# Designing a minibinder for an SH3 domain-containing protein

The target is an SH3 domain-containing protein: MKIRNNIVRALAASAFGLTLTAAGIATAGTATAASLPKACKGNVWVEPQKQVADTAVNLRSGPGTKYTSKGILYKNTRFSEYCTNWNYNWGYGKVASGPNKGKWGWVSTFHLHY

The starting binder, our first reference: SEFEKEAKEEFEKLMKKYKNMEFKDVEEFKEAVRTDKEFHKFDEEYYDNLPEEMQEEFEEAFEKLKKKIQ

Predicted starting complex, target first:
Amino acid sequence: MKIRNNIVRALAASAFGLTLTAAGIATAGTATAASLPKACKGNVWVEPQKQVADTAVNLRSGPGTKYTSKGILYKNTRFSEYCTNWNYNWGYGKVASGPNKGKWGWVSTFHLHY
Amino acid sequence: SEFEKEAKEEFEKLMKKYKNMEFKDVEEFKEAVRTDKEFHKFDEEYYDNLPEEMQEEFEEAFEKLKKKIQ
């Protein structure tokens, strides 16, 4: 029961060093300097997976409905997914369009599509 | 507790479902899980409200299942 973090490390977190943050004058290294959340225990991608919301969904502070909403992604909002939680049901990433563009957070992957 | 017993029963039902399916590779398995409405409901109704020790137990069991597919 004590091997939880090994799964994330077996995926070699991000593989990677690539995501940029736009906060300040972010360079290519800013994406690599920004640690992904510890809950990123499932998939971690070198290139963010470009997703689209198929309904209105909350952008949450953590991977679960108990976490505070930071805003709403409306249908057809683009979302750049960088990693998932352990069972792939929550994706962490950056909002790429709409009113919440630029915000980071967790979205249920059930409502995300390529 | 009764809640924890229910959670374990529901989780085992999910794992049994996947054990009875055949996947070509781990990526097909990941996609099946990602789109599984029942697994999403399990997270909301049970997993998120469990003690960390039980959460870890479920994560370990899920990883063992994934390794059998690889």

All structures and binding effects here are computed from modelled interfaces, not measured.

## Helices 2 and 3 against the target's loops

Trial 1. Do K30->M, E44->T and E53->M improve predicted binding? Binder K30 hydrogen-bonds to target N43 and rests against target Y88. Binder E44 touches target T65, while E53 has no steady partner.

Prediction: No, modelled binding is worse. The binder shifts, keeping its contact with target Y88 but losing the N43 bond and only grazing T65. Methionine cannot donate lysine's hydrogen bond, which may contribute.

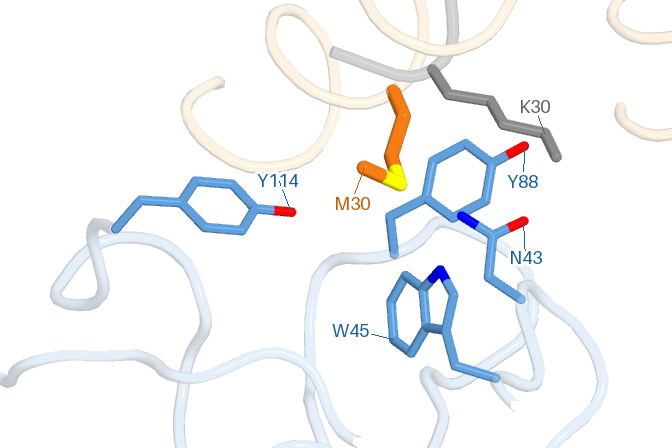
K30->M, with the old side chain gray, the new one orange, and target residues including N43 and Y88 blue. The close-ups each come from a single predicted structure, whose polar contacts are dashed; only those that persist from model to model count as bonds in the text.

Trial 2. Would you keep a variant with D43->P and E53->I? Binder D43 hydrogen-bonds to target N87 and N89; binder E53 makes no lasting contact.

Prediction: Drop it; predicted binding suffers. No reliable bound arrangement emerges. Proline lacks aspartate's polar group and probably distorts helix 3.

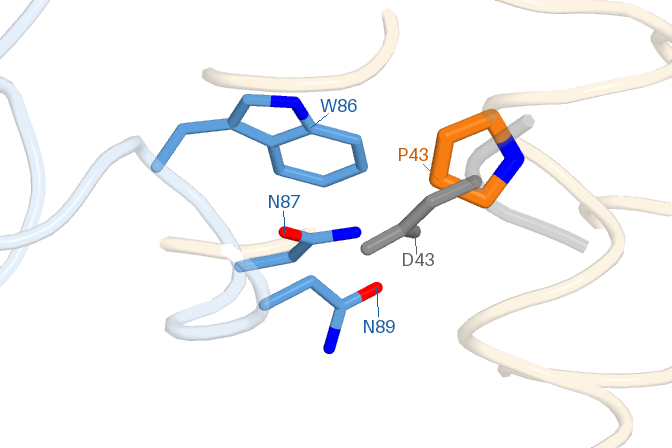
D43->P beside target W86, N87 and N89.

Trial 3. Is R34->M with H40->E worth synthesizing, judging by predicted binding? Binder R34 meets the target through a hydrogen bond to Q51, a salt bridge to E81 and packing against T109. Binder H40 bonds to target N89 and touches target F110.

Prediction: No, it is expected to bind worse. Its placement is uncertain, and either mutation could remove useful polar contacts.

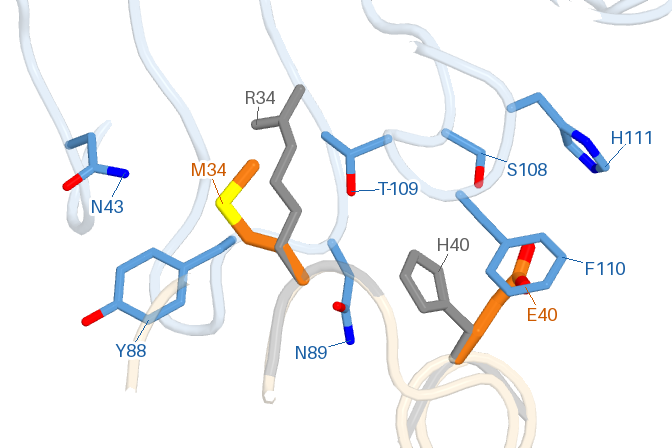
R34->M and H40->E overlaid on the reference pose, near target N89, T109 and F110.

Trial 4. Are F39->L and E63->L expected to strengthen binding? Binder F39 lies against target W86 and N87; binder E63 has no regular partner.

Prediction: No, computed binding is far worse, with no dependable pose. Branched leucine may fit poorly where the flat ring sat, though its effect is not isolated.

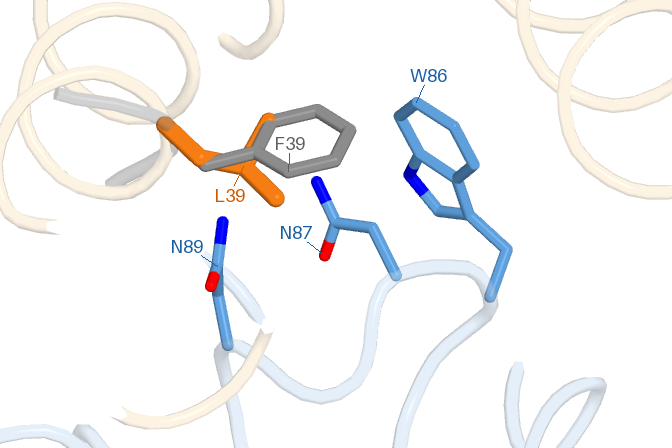
F39->L beside target W86, N87 and N89.

Trial 5. Would you keep or drop K37->M with Q55->D? Binder K37 leans on target F110, while binder Q55 makes no steady contact.

Prediction: Drop it; predicted binding suffers badly. The binder cannot be placed reliably, and the known contacts do not explain so large a loss.

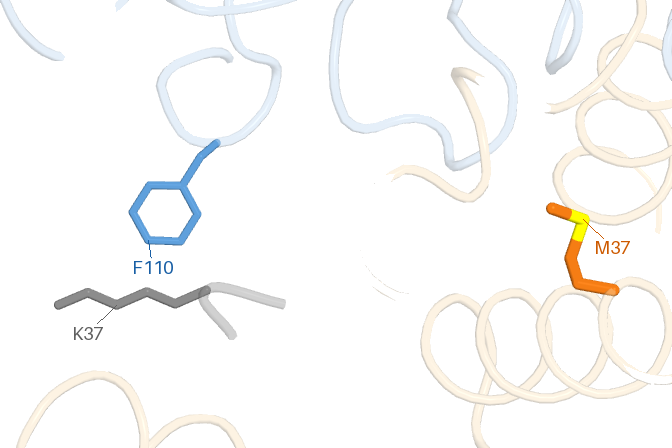
K37->M overlaid on the reference pose, near target F110.

## Around target W86, N87 and Y88

Trial 6. Is E44->R with F62->Y worth making? Binder E44 touches target T65, and binder F62 covers target W86, N87 and Y88.

Prediction: Probably not; computed binding looks unchanged, so the starting design remains the reference. In a shifted pose, binder Y62 gains a hydrogen bond to target Y88 but leaves N87, and binder R44 only brushes target T65. Gains and losses may cancel.

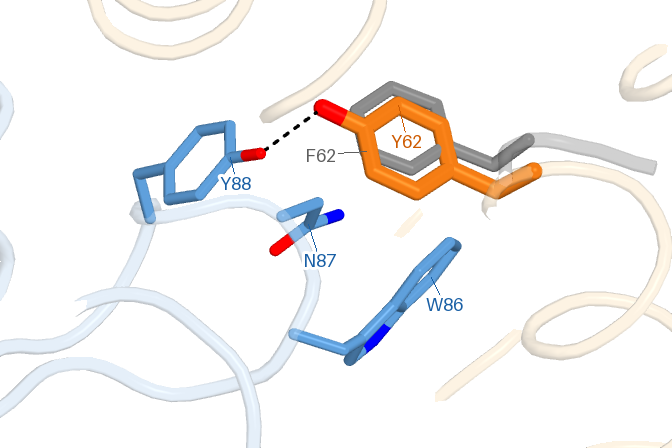
F62->Y beside target W86, N87 and Y88.

Trial 7. Do K37->S and F39->M improve computed binding? Binder K37 contacts target F110, and binder F39 contacts target W86 and N87.

Prediction: Yes, modelled binding goes up, and this becomes the reference. Binder S37 has no steady contact, while M39 retains target N87. The pose shifts, and binder R34 trades its bond to target Q51 for packing against Y88 and a bond to the T109 backbone. Flexible methionine and small serine may let the helices settle better, but neither earns separate credit.

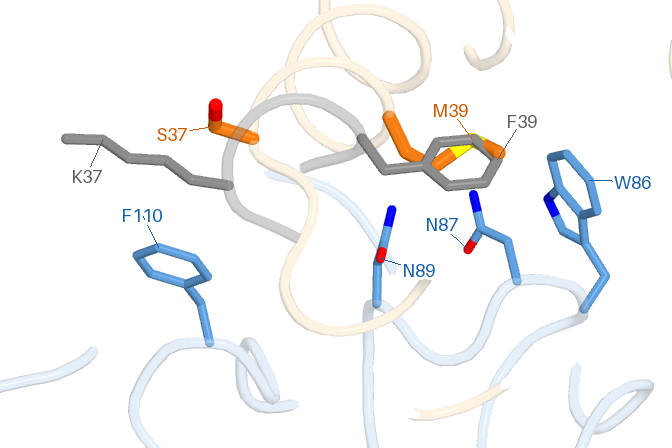
F39->M and K37->S with target W86, N87, N89 and F110.

Trial 8. Would you keep R34->M with M39->Q? Binder R34 now rests on target Y88 and T109, bonding to the latter's backbone. Binder M39 touches target N87.

Prediction: Drop it; expected binding falls sharply, and no trustworthy pose appears. Methionine cannot reproduce arginine's side-chain hydrogen bonds, and glutamine may be too polar for position 39.

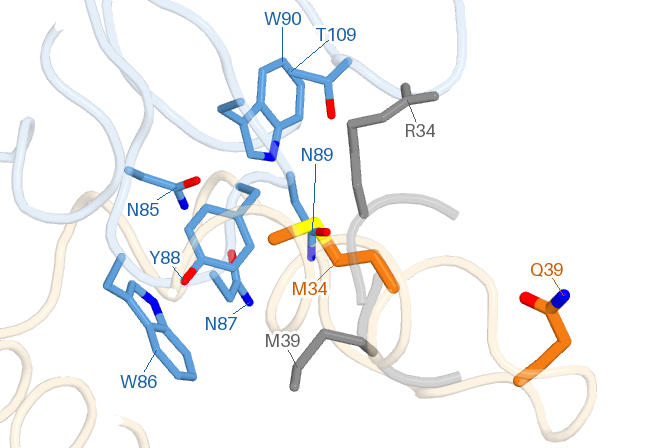
R34->M and M39->Q overlaid on the reference pose, near target N87, Y88 and T109.

Trial 9. Is E52->V with E59->L worth synthesizing? Binder E52 and E59 form salt bridges with target K38 and K41, respectively, and E59 also touches target W86.

Prediction: No, it is expected to bind far worse. The binder moves and both bridges vanish, although L59 still meets target W86. Hydrophobic packing apparently cannot replace charge pairing with these lysines.

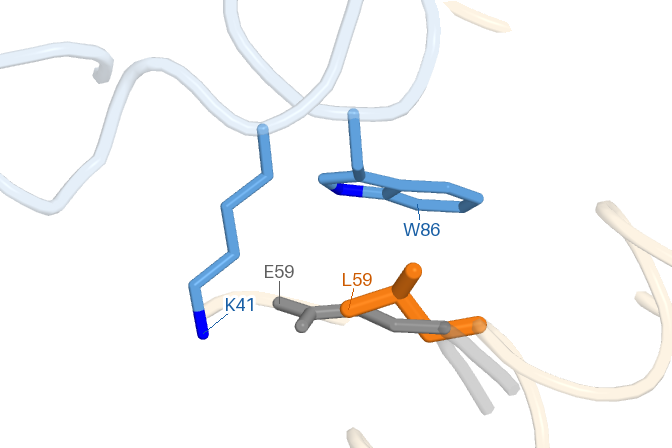
E59->L beside target K41 and W86.

Trial 10. Are R34->A and D43->F predicted to tighten binding? Binder R34 engages target Y88 and T109, while binder D43 hydrogen-bonds to target N87 and N89.

Prediction: No, computed binding is much worse, and the pose is unresolved. Alanine lacks arginine's reach, and phenylalanine probably crowds a polar site without satisfying its hydrogen bonds.

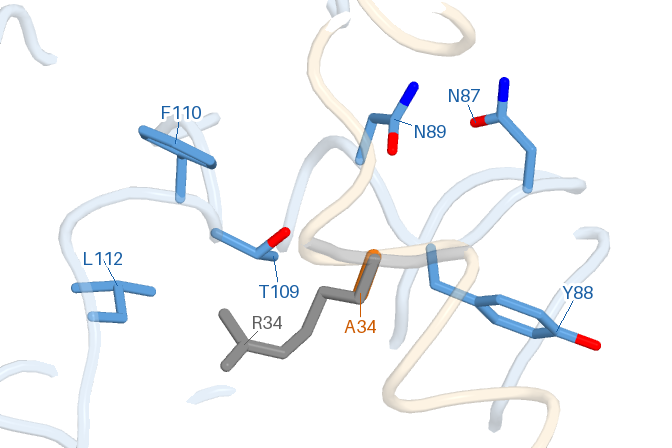
R34->A overlaid on the reference pose, near target Y88 and T109.

Trial 11. Would you keep or drop V33->S with E44->N? Binder V33 sits against target N87 and Y88, and binder E44 against target T65.

Prediction: Keep it; predicted binding improves greatly, making this the reference. Binder S33 hydrogen-bonds to the backbone of target N87, and its own backbone bonds to target N89. Binder N44 keeps target T65 and adds a bond to W90. Elsewhere, binder R34 regains target Q51 and E81, while binder D43 loses its bond to target N87. Both short polar side chains seem to suit the target's hydrogen-bonding groups, though their shares of the gain are unknown.

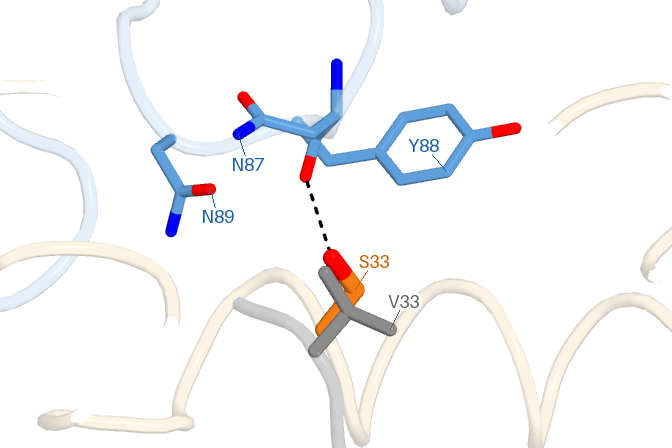
V33->S beside target N87, Y88 and N89.

## Target N43 and the surface along helix 3

Trial 12. Is K30->L with K66->Y worth making? Binder K30 hydrogen-bonds to target N43 and touches target Y88, to which the binder's K66 also bonds.

Prediction: No, modelled binding is far weaker. Both lysine bonds disappear and the binder shifts, leaving its Y66 skimming target N5, N6 and I7. Binder R34 ends up near the similarly charged target R4. Lost bonds and repulsion could both contribute.

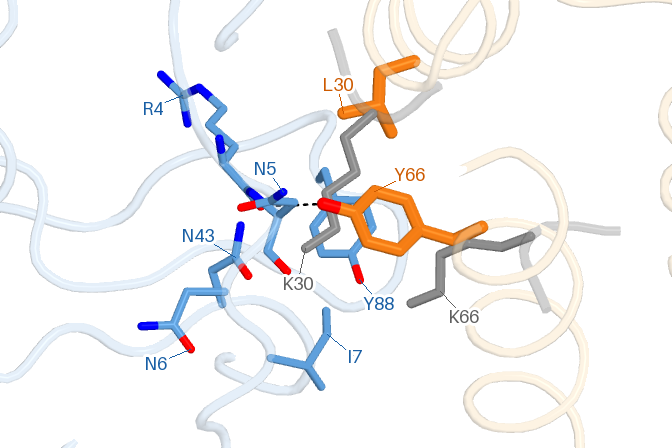
K30->L and K66->Y with target R4 to I7, N43 and Y88.

Trial 13. Do F11->Y, T35->W and D43->P improve modelled binding? Binder F11 rests on target W86, binder T35 grazes target F110, and binder D43 now bonds to target N85.

Prediction: No, predicted binding drops steeply, without a reliable pose. Proline within helix 3 is again a suspect, although the two larger side chains may also interfere.

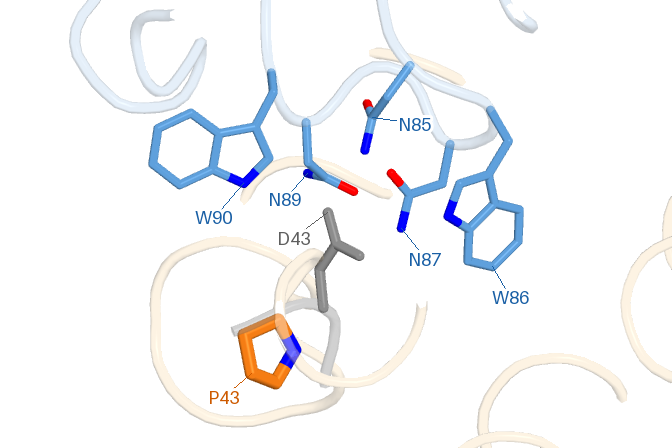
D43->P overlaid on the reference pose, near target N85, W86 and W90.

Trial 14. Would you keep N44->D, D48->P and E59->A together? Binder N44 touches target T65 and bonds to W90. Binder D48 brushes the target loop around P63, and binder E59 pairs with target K41 while touching W86.

Prediction: Drop them; computed binding suffers greatly. Packing against target T65 and W86 survives, and binder P48 meets target Y67, but the W90 bond and K41 bridge are gone. Those losses, perhaps with helix strain from proline, plausibly explain the decline.

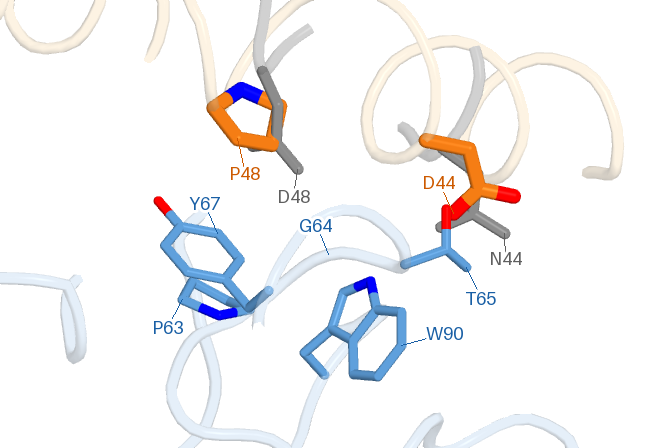
N44->D and D48->P with target P63, T65, Y67 and W90.

Trial 15. Is K30->L with D36->S worth synthesizing? Binder K30 bonds to target N43 and lies against Y88; D36, in a binder loop, has no steady target contact.

Prediction: No, it is expected to bind much worse. Binder L30 retains only target Y88, and binder N44 loses its bond to target W90. Every replacement of K30 so far removes the N43 bond and fares worse, suggesting that lysine's polar tip matters, although other mutations always accompany it.

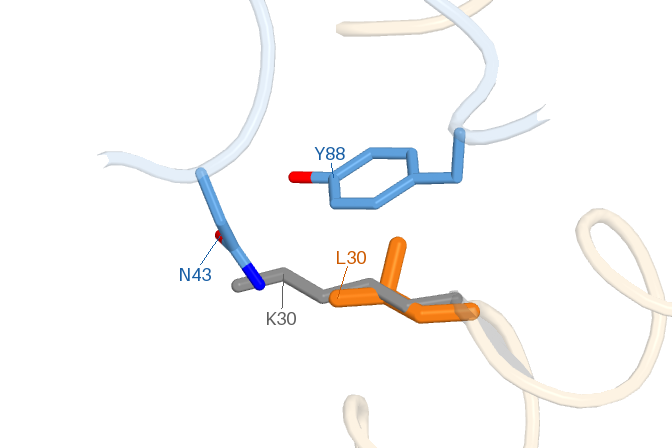
K30->L beside target N43 and Y88.

Trial 16. Are R34->A, D43->I and F58->I expected to strengthen binding? Binder R34 engages target Q51, E81 and T109. Binder D43 bonds to target N85, and binder F58 just reaches target W86.

Prediction: No, modelled binding is far worse, and the binder's position is uncertain. Stripping the polar groups from positions 34 and 43 is a likely cause, as in trial 10.

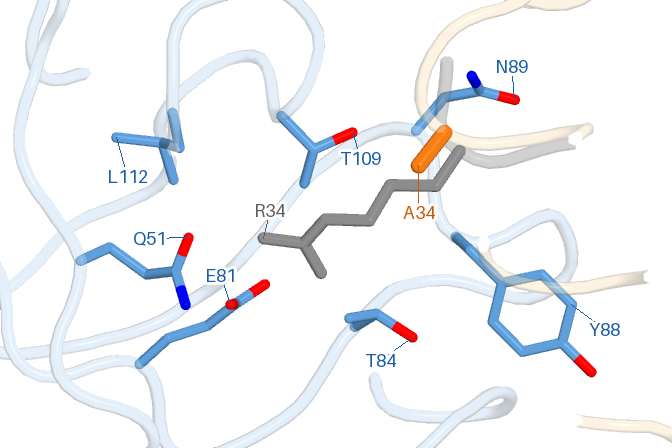
R34->A overlaid on the reference pose, near target Q51, E81 and T109.

Trial 17. Would you keep or drop S37->R, D43->Q and D48->N? Binder S37 now touches target F110, binder D43 bonds to target N85, and binder D48 skims target P63, G64, T65 and Y67.

Prediction: Keep them; predicted binding improves, giving a new reference. Binder R37 rests on target F110. Binder Q43 bonds to target N85, W86 and the P63 backbone, and lies against W90. Binder N48 also bonds to that backbone and, through its own backbone, to target K66. Binder R34 exchanges target Q51 and E81 for the backbones of T109 and L112. Unlike aspartate, amide side chains can donate hydrogen bonds to backbone carbonyls, which may explain the joint gain.

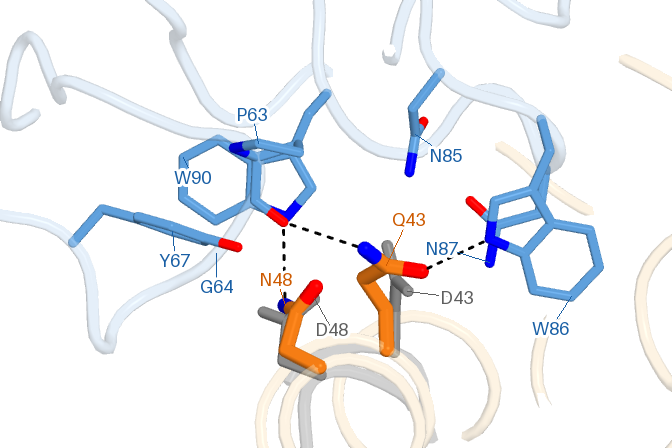
D43->Q and D48->N with target P63, N85, W86 and W90.

## The whole interface

The best design comes from trial 17 and is predicted to bind far better than the start, with a confidently modelled interface. It carries V33->S, K37->R, F39->M, D43->Q, E44->N and D48->N.

Its sequence: SEFEKEAKEEFEKLMKKYKNMEFKDVEEFKEASRTDREMHKFQNEYYNNLPEEMQEEFEEAFEKLKKKIQ

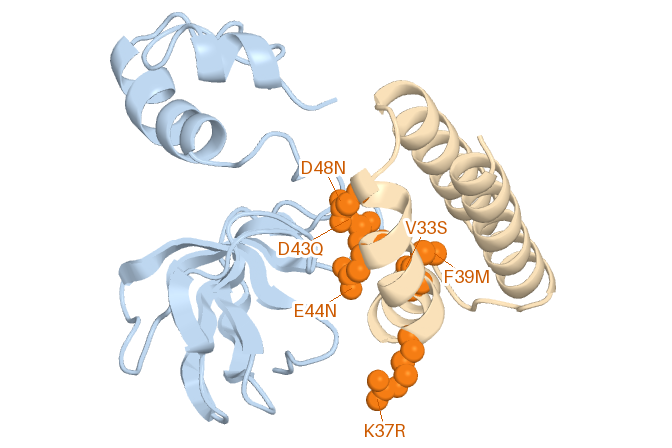
The final complex, with the target pale blue, the binder pale orange and side chains that differ from the start as orange spheres.

The predictions favor neutral hydrogen-bonding side chains facing the target's loops: serine at binder position 33 for target N87 and N89, and amides at 43, 44 and 48 for target P63, N85, W86 and W90. They also favor keeping binder K30 for target N43, binder R34 for the backbone around target T109, binder E59 for target K41, and binder K66 for target Y88.

For packing, the favored design surrounds target W86 with aromatic binder residues F11, F42, Y47 and F62. It places binder M39 against target N87, and binder R37 and H40 against target F110.

Because the mutations come in groups, each preference is an inference. Still, the predictions argue against proline in helix 3, leucine or glutamine at binder position 39, and hydrophobic replacements for the polar contacts at 30, 34, 43 and 59.